Mutations in a minibinder against a YmaF family protein

The target is a YmaF family protein from a Clostridiaceae bacterium.

Target sequence: MHSHYYLGKTTIDDGHWHNYEGMTSCDPSDPHHTHHMDGKTSLDDGHVHDYHNQTGPAIYIGGKHYHMYCAITKAADGHVHKYEDSTDMYHDEYFKKCPPCNAQCK

Starting binder: SGEYGFLLNVDPEKTLNRIYTKAVQKFAKSEEAAEEFVKEVAEDFGEEKIEELIEIAKEVIEETGDEEAKKILEIMLKEFEEKLNQ

The two are predicted to dock like this:
Amino acid sequence: MHSHYYLGKTTIDDGHWHNYEGMTSCDPSDPHHTHHMDGKTSLDDGHVHDYHNQTGPAIYIGGKHYHMYCAITKAADGHVHKYEDSTDMYHDEYFKKCPPCNAQCK
Amino acid sequence: SGEYGFLLNVDPEKTLNRIYTKAVQKFAKSEEAAEEFVKEVAEDFGEEKIEELIEIAKEVIEETGDEEAKKILEIMLKEFEEKLNQ
């Protein structure tokens, strides 16, 4: 079971953009697995957007992996934003943080 | 304010991991592509942010047993230190 951190910015729509960040769902490390992303963007221009998407399959480099995603936020304040980027691949190993899907790590 | 300026308000550990992930993707094309990417990102940051990133990168390099990760982090460290010395 593992998860990835993600961080990015949306397209510019209605004269502004939003940042977004979070952790994917926890899923088994099967060779072609995917994750789900769910959250709210940053508060900009007086509002947030909810977002929900599934990532693409794992892309492997050097025995570690990341996922690409491409999706559209839920509507808020009469508009939507697109977001397209990748998840991180080094969150838990390189920052001395507990793996997010490991209940024994505190 | 460039393409990466939105990272200025992001936690330094998260910022470093984000830059690292992108650098790995660029390095798959060439070492030069990774270097150019990190240099471009560093241009969007101030001295304080760069110093924070350098400190974290050195700590990760010292602790990791992943030689491929060390290579990428050392590229990032080199470019951050060059930016700091401008």
């Amino acid at each position: 079971m593992h998860s990835h951190y993600y961080l990015g910015k949306t397209t510019i729509d209605d004269g502004h953009w939003h940042n977004y960040e979070g952790m994917t769902s926890c899923d088994p490390s099967d060779p072609h697995h995917t994750h789900h992303m769910d959250g709210k963007t940053s508060l900009d221009d007086g509002h947030v957007h909810d977002y929900h998407n599934q990532t693409g399959p794992a892309i492997y480099i050097g025995g570690k992996h990341y996922h690409m995603y491409c999706a559209i936020t839920k509507a808020a304040d009469g508009h939507v934003h697109k977001y397209e980027d990748s998840t991180d691949m080094y969150h838990d190993e390189y920052f001395k943080k507990c793996p997010p899907c490991n209940a024994q790590c505190k | 304010s460039g393409e990466y300026g939105f990272l200025l308000n992001v936690d330094p550990e998260k910022t470093l991991n984000r830059i690292y992930t992108k650098a790995v993707q660029k390095f798959a094309k060439s070492e030069e592509a990774a270097e150019e990417f990190v240099k471009e990102v560093a241009e969007d940051f101030g001295e304080e942010k760069i110093e924070e990133l350098i400190e974290i990168a050195k700590e990760v390099i010292e602790e990791t047993g992943d030689e491929e990760a060390k290579k990428i982090l050392e590229i990032m460290l080199k470019e951050f230190e060059e930016k700091l010395n401008q």

Nothing here is measured: every structure and outcome is a computational prediction.

1. The starting binder, our first parent, takes Y to W at position 20 and Q to E at position 25, both in helix 2. Y20 rests against target M89, while Q25 touches target Y66 and hydrogen-bonds to target S86. With these mutations, predicted affinity falls sharply. The mutant cannot be placed reliably on the target; added bulk or added charge could be responsible.

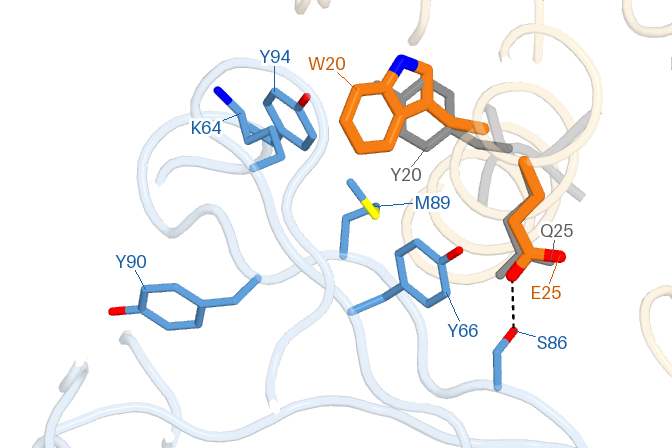
Y to W at position 20 and Q to E at position 25 (old side chains gray, new orange), with target Y66, S86 and M89 (blue). Only one of the repeated predictions is pictured each time, with dashes for its possible hydrogen bonds; the text counts only contacts that most of the models share.

2. Next come F to L at position 6 and I to V at position 56. F6, in helix 1, lies across target strand residues L7, G8, K9 and N19; I56, in helix 4, meets target F95. Predicted verdict: neutral, so the parent stays. L6 still reaches target L7 and N19, while V56 loses a contact that appears dispensable.

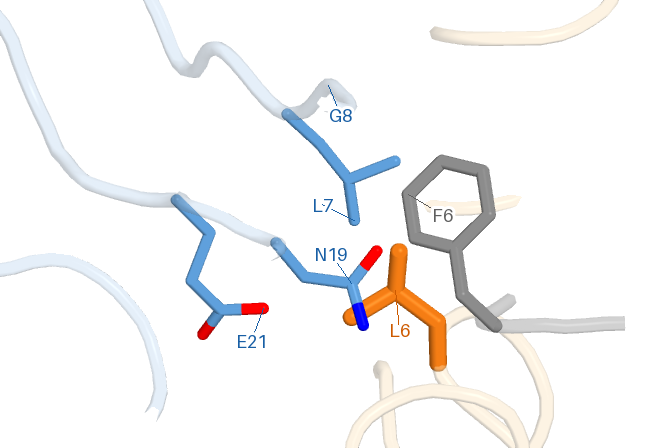
F to L at position 6, with the parent overlaid on the new pose, near target L7, G8 and N19.

3. This mutant pairs L to V at position 7 with K to M at position 22. Binder L7 touches the target's own L7, and K22 forms a salt bridge with target D85. Predicted binding trails the parent's badly. No dependable complex emerges, though losing the charge pair is a plausible cause.

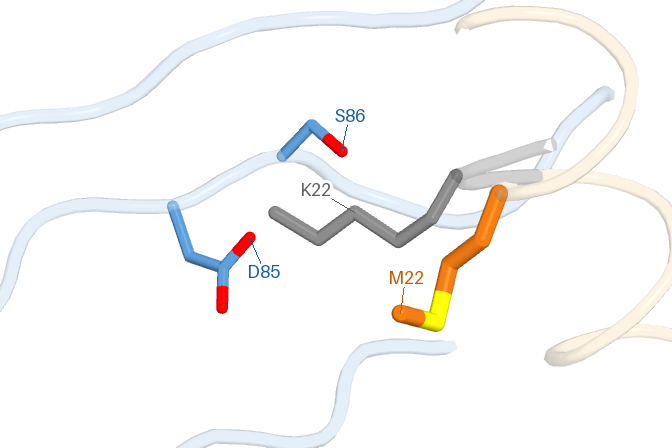
K to M at position 22, beside target D85 and S86.

4. The mutations are E to Q at position 3 and I to Y at position 56. E3 makes a backbone hydrogen bond with target K9, and I56 contacts target F95. The mutant shows essentially unchanged predicted binding and is not kept. Q3 preserves the bond, as backbone chemistry allows, and Y56 finds no lasting partner.

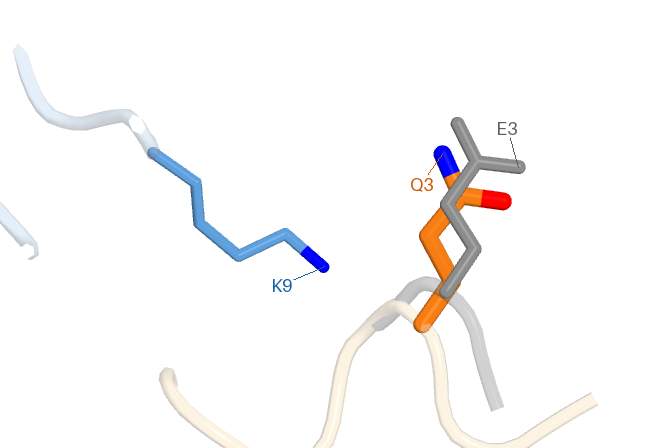
E to Q at position 3, beside target K9.

5. Helix 2 receives E to I at position 13 and R to V at position 18. E13 touches target F95 and pairs with target K97. R18 forms salt bridges with target D85 and D88 and hydrogen bonds to the target backbone at L7 and S86. The modelled binder is about as sticky as before, and the parent stays. I13 meets target F95 and V18 meets target Y5, so nonpolar packing may offset the lost polar contacts.

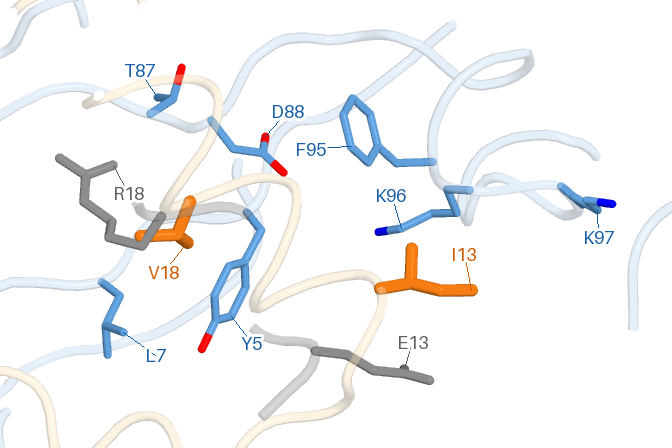
E to I at position 13 and R to V at position 18, with target Y5, L7, D88, F95 and K97.

6. Both L to V at position 16 and Q to N at position 25 shorten a side chain. L16 contacts target F95, and Q25 reaches target Y66 and S86. The target is expected to be bound less well than by the parent. The mutant's placement is uncertain, so contacts cannot explain the loss.

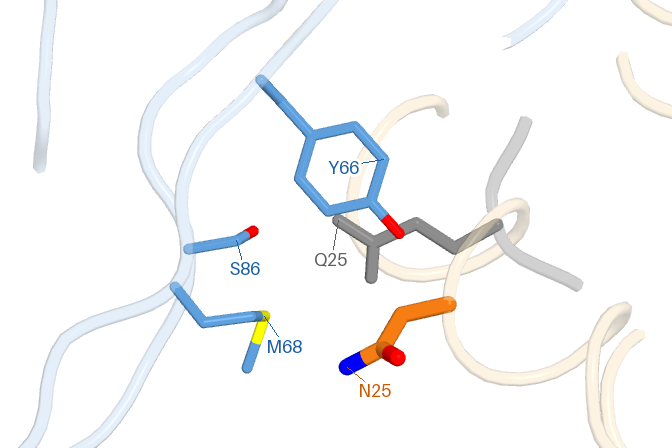
Q to N at position 25, near target Y66, M68 and S86.

7. Here F to I at position 6 accompanies E to D at position 63. F6 covers the target strands around G8, and E63 pairs with target K96. When you introduce both, predicted affinity falls. D63 keeps the salt bridge, but I6 makes no stable contact. Since leucine is tolerated here, isoleucine's branching near the backbone may be the problem.

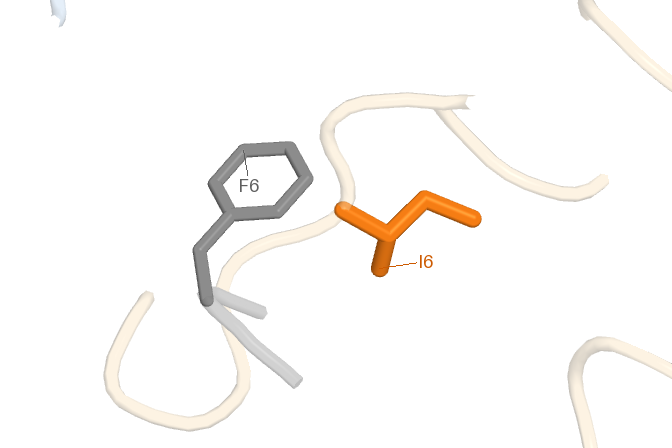
F to I at position 6, with the parent overlaid on the new pose and no target residue near enough to draw.

8. Consider K to M at position 14 with N to L at position 17. K14 lies against target Y5 and pairs with target E21; N17 hydrogen-bonds to target D88 and touches target F95. Predicted verdict: a heavy loss. There is no trustworthy pose, perhaps because neither replacement can satisfy those acidic partners.

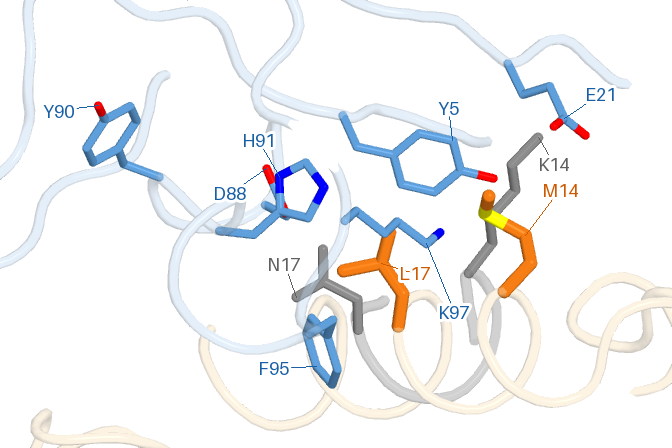
K to M at position 14 and N to L at position 17, with target Y5, E21, D88 and F95.

9. The next pair is R to W at position 18 and A to R at position 28. R18 engages target L7, D85, S86 and D88, whereas A28 has no regular partner. Predicted binding surpasses the parent's, and this mutant becomes the parent. W18 gives up the salt bridges but keeps its packing and hydrogen bond at target L7. R28 reaches target I61 and hydrogen-bonds to target Y66, which may help by extending the interface, although neither mutation is tested alone.

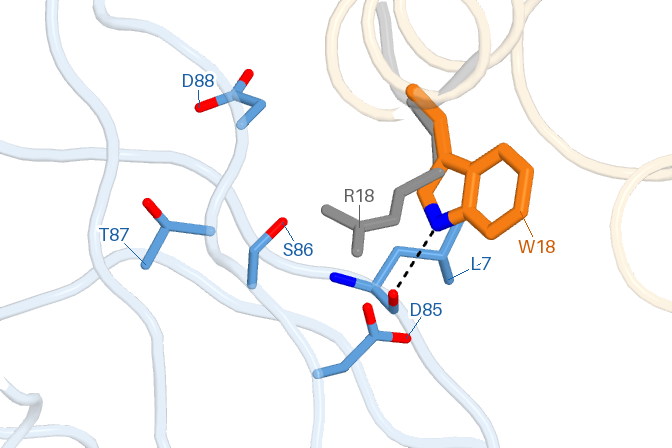
R to W at position 18, among target L7, D85, S86 and D88.

10. The new parent takes V to M at position 10 and T to L at position 21. V10 touches target L7; T21 sits among target Y66, D88 and M89, hydrogen-bonding to the backbone of the last. The mutant shows much poorer predicted binding. M10 adds contact with target N19, but L21 cannot make threonine's bond, and binder N17 loses its bond to target D88. Those polar losses probably outweigh the extra packing.

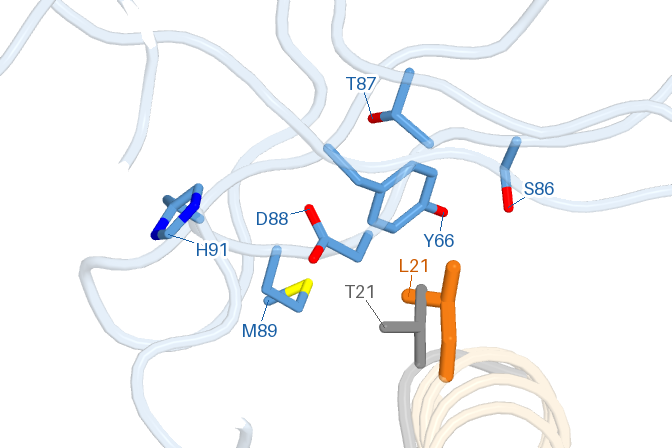
T to L at position 21, among target Y66, D88 and M89.

11. Now K to S at position 22 joins V to L at position 60. K22 pairs with target D85 and hydrogen-bonds to target S86, while V60 leans on target Y94. These mutations leave the modelled binder far less sticky, with no convincing pose. Serine is probably a poor substitute for lysine's reach and charge, though L60 may contribute.

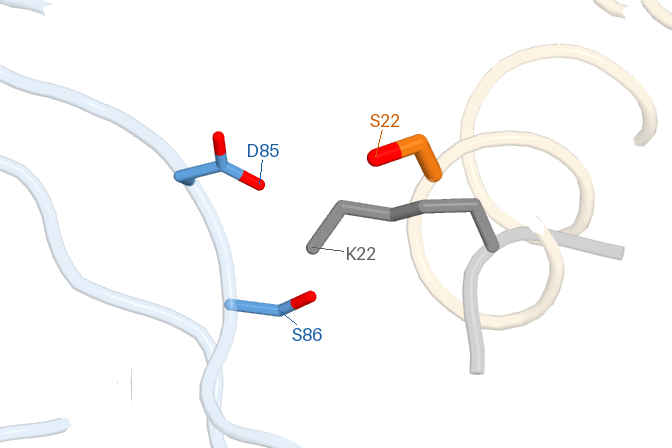
K to S at position 22, beside target D85 and S86.

12. This mutant carries K to D at position 22 and I to M at position 56. K22 holds target D85 and S86; I56 has no consistent contact in this parent. The target is expected to be bound far more weakly. The pose is unreliable, but D22 would plausibly repel target D85. Every mutant lacking K22 fares badly, although each carries a second mutation.

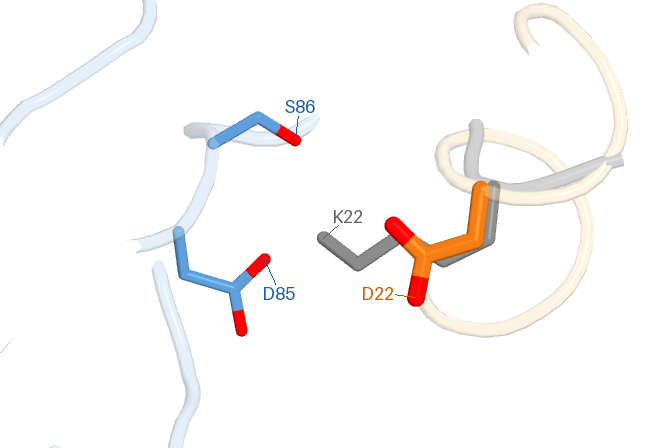
K to D at position 22, with the mutant overlaid on the parent's pose, beside target D85 and S86.

13. Take W to Y at position 18 with Q to I at position 25. W18 contacts target L7 and its backbone, and Q25 engages target Y66 and S86. When you make both mutations, predicted affinity rises, giving a new parent. Y18 stays against target L7 and hydrogen-bonds to target D85; I25 retains only target Y66. Tyrosine's ring and hydroxyl seem suited to this partly nonpolar, partly acidic patch, but the credit cannot be separated.

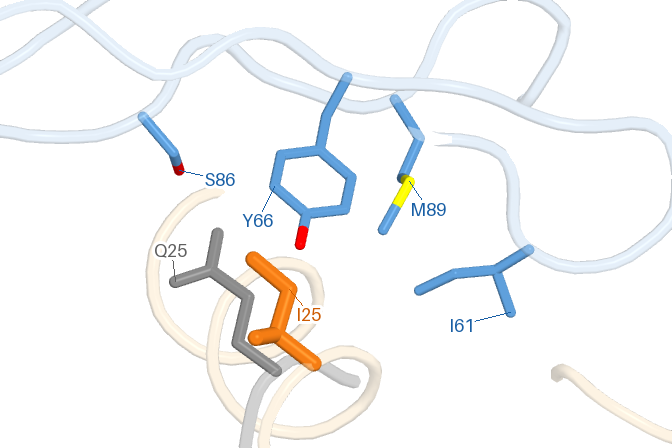
Q to I at position 25, near target I61, Y66 and S86.

14. The mutations are L to Y at position 7 and L to F at position 73. Binder L7 only grazes target L7, and L73, in helix 5, grazes target F95. Predicted verdict: a large loss. Y7 settles against target L7 and F73 against target Y94, yet binder V10 leaves target L7 and binder K14 loses its salt bridge to target E21. The larger rings may displace useful neighbors.

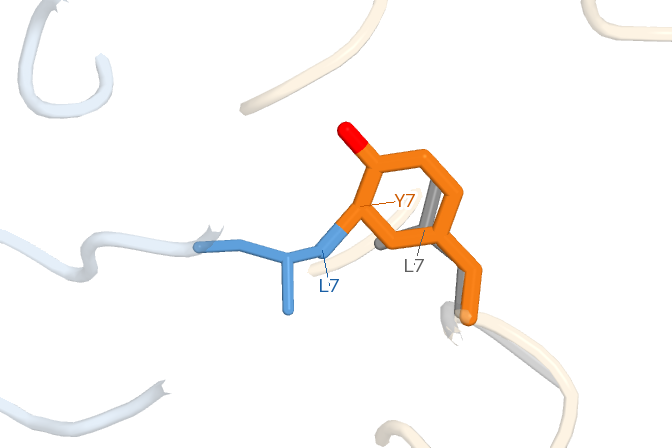
L to Y at position 7, with the parent overlaid on the new pose, beside target L7.

15. Next are I to Q at position 25 and T to I at position 64. I25 contacts target Y66, and loop residue T64 just brushes target Y94. Predicted binding exceeds the parent's, and both mutations are carried forward. Q25 regains the hydrogen bond to target S86 while keeping target Y66, and I64 packs against target Y94. Either the bond or the fuller cover of that ring could explain the gain.

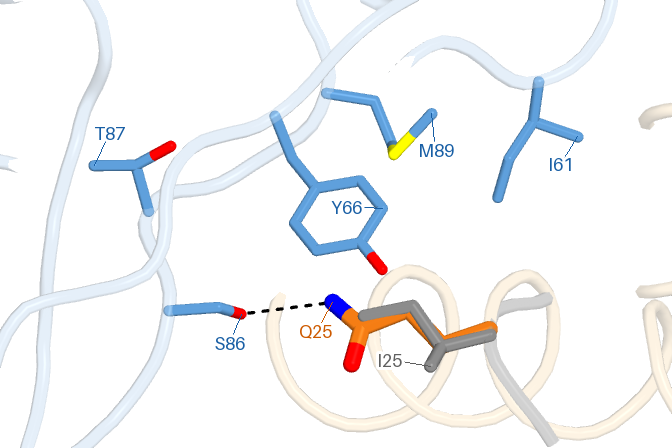
I to Q at position 25, near target I61, Y66 and S86.

16. Both L to R at position 7 and E to K at position 13 make the binder more positive. The old residues lightly touch target L7 and F95, respectively. The mutant shows far poorer predicted binding. R7 packs against target L7 and bonds to its backbone, while K13 still only skims target F95. Binder E3 loses its salt bridge to target K9, and binder Y18 its packing against target D85, but other contacts form, leaving the cause unclear.

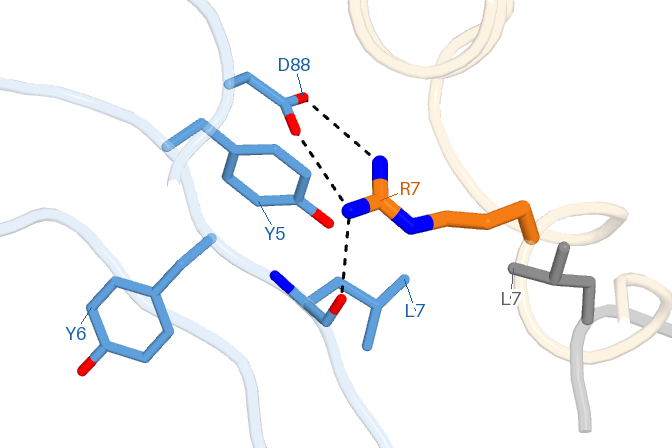
L to R at position 7, near target Y5, Y6, L7 and D88.

17. Here V to A at position 10 comes with Y to L at position 20. V10 contacts target L7; Y20 hydrogen-bonds to target K64 and D92 and lies against target D92 and F95. The mutations make the modelled binder less sticky. A10 scarcely reaches target L7, and L20 meets target Y94 without hydrogen bonding, so lost reach and the missing hydroxyl may both matter.

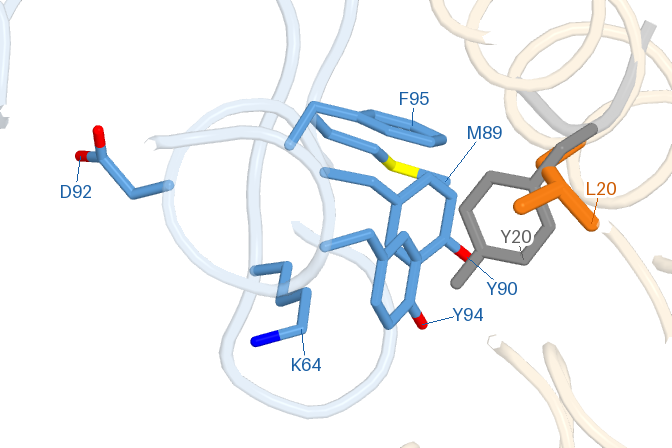
Y to L at position 20, among target K64, D92, Y94 and F95.

The best design overall is mutant 15, which differs from the start by Y18, R28 and I64. It is predicted to bind far better than the start, with a confidently modelled interface.

Final binder: SGEYGFLLNVDPEKTLNYIYTKAVQKFRKSEEAAEEFVKEVAEDFGEEKIEELIEIAKEVIEEIGDEEAKKILEIMLKEFEEKLNQ

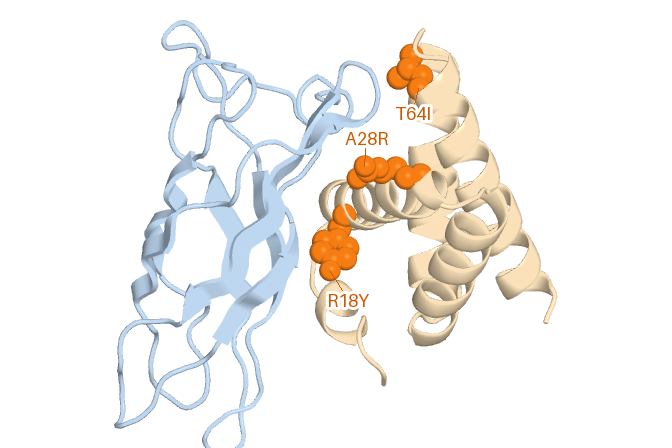
The whole final complex, with the target pale blue, the binder pale orange and side chains that differ from the start as orange spheres.

The predictions favor an interface carried by binder helix 2, with polar side chains matched to target partners: K22 to target D85, N17 to target D88, K14 to target E21, and Y20 to target K64 and D92. Position 21 appears to suit a small residue such as threonine. Position 18 is more permissive, with tyrosine spanning target L7 and D85 in the best design. Binder Q25 and R28 both meet target Y66, although isoleucine is also accepted at 25.

On either side, the predictions favor nonpolar packing: phenylalanine or leucine at binder position 6 and valine at 10 against the target strands, and binder L16, V60 and I64 around target loop residues Y94 and F95. Binder position 56 seems to matter little. Because the mutations come in pairs, the cautions are inferences: avoid removing K22, making 14 and 17 nonpolar together, or placing isoleucine at 6, tyrosine or arginine at 7, tryptophan or leucine at 20, leucine at 21, or glutamate or asparagine at 25.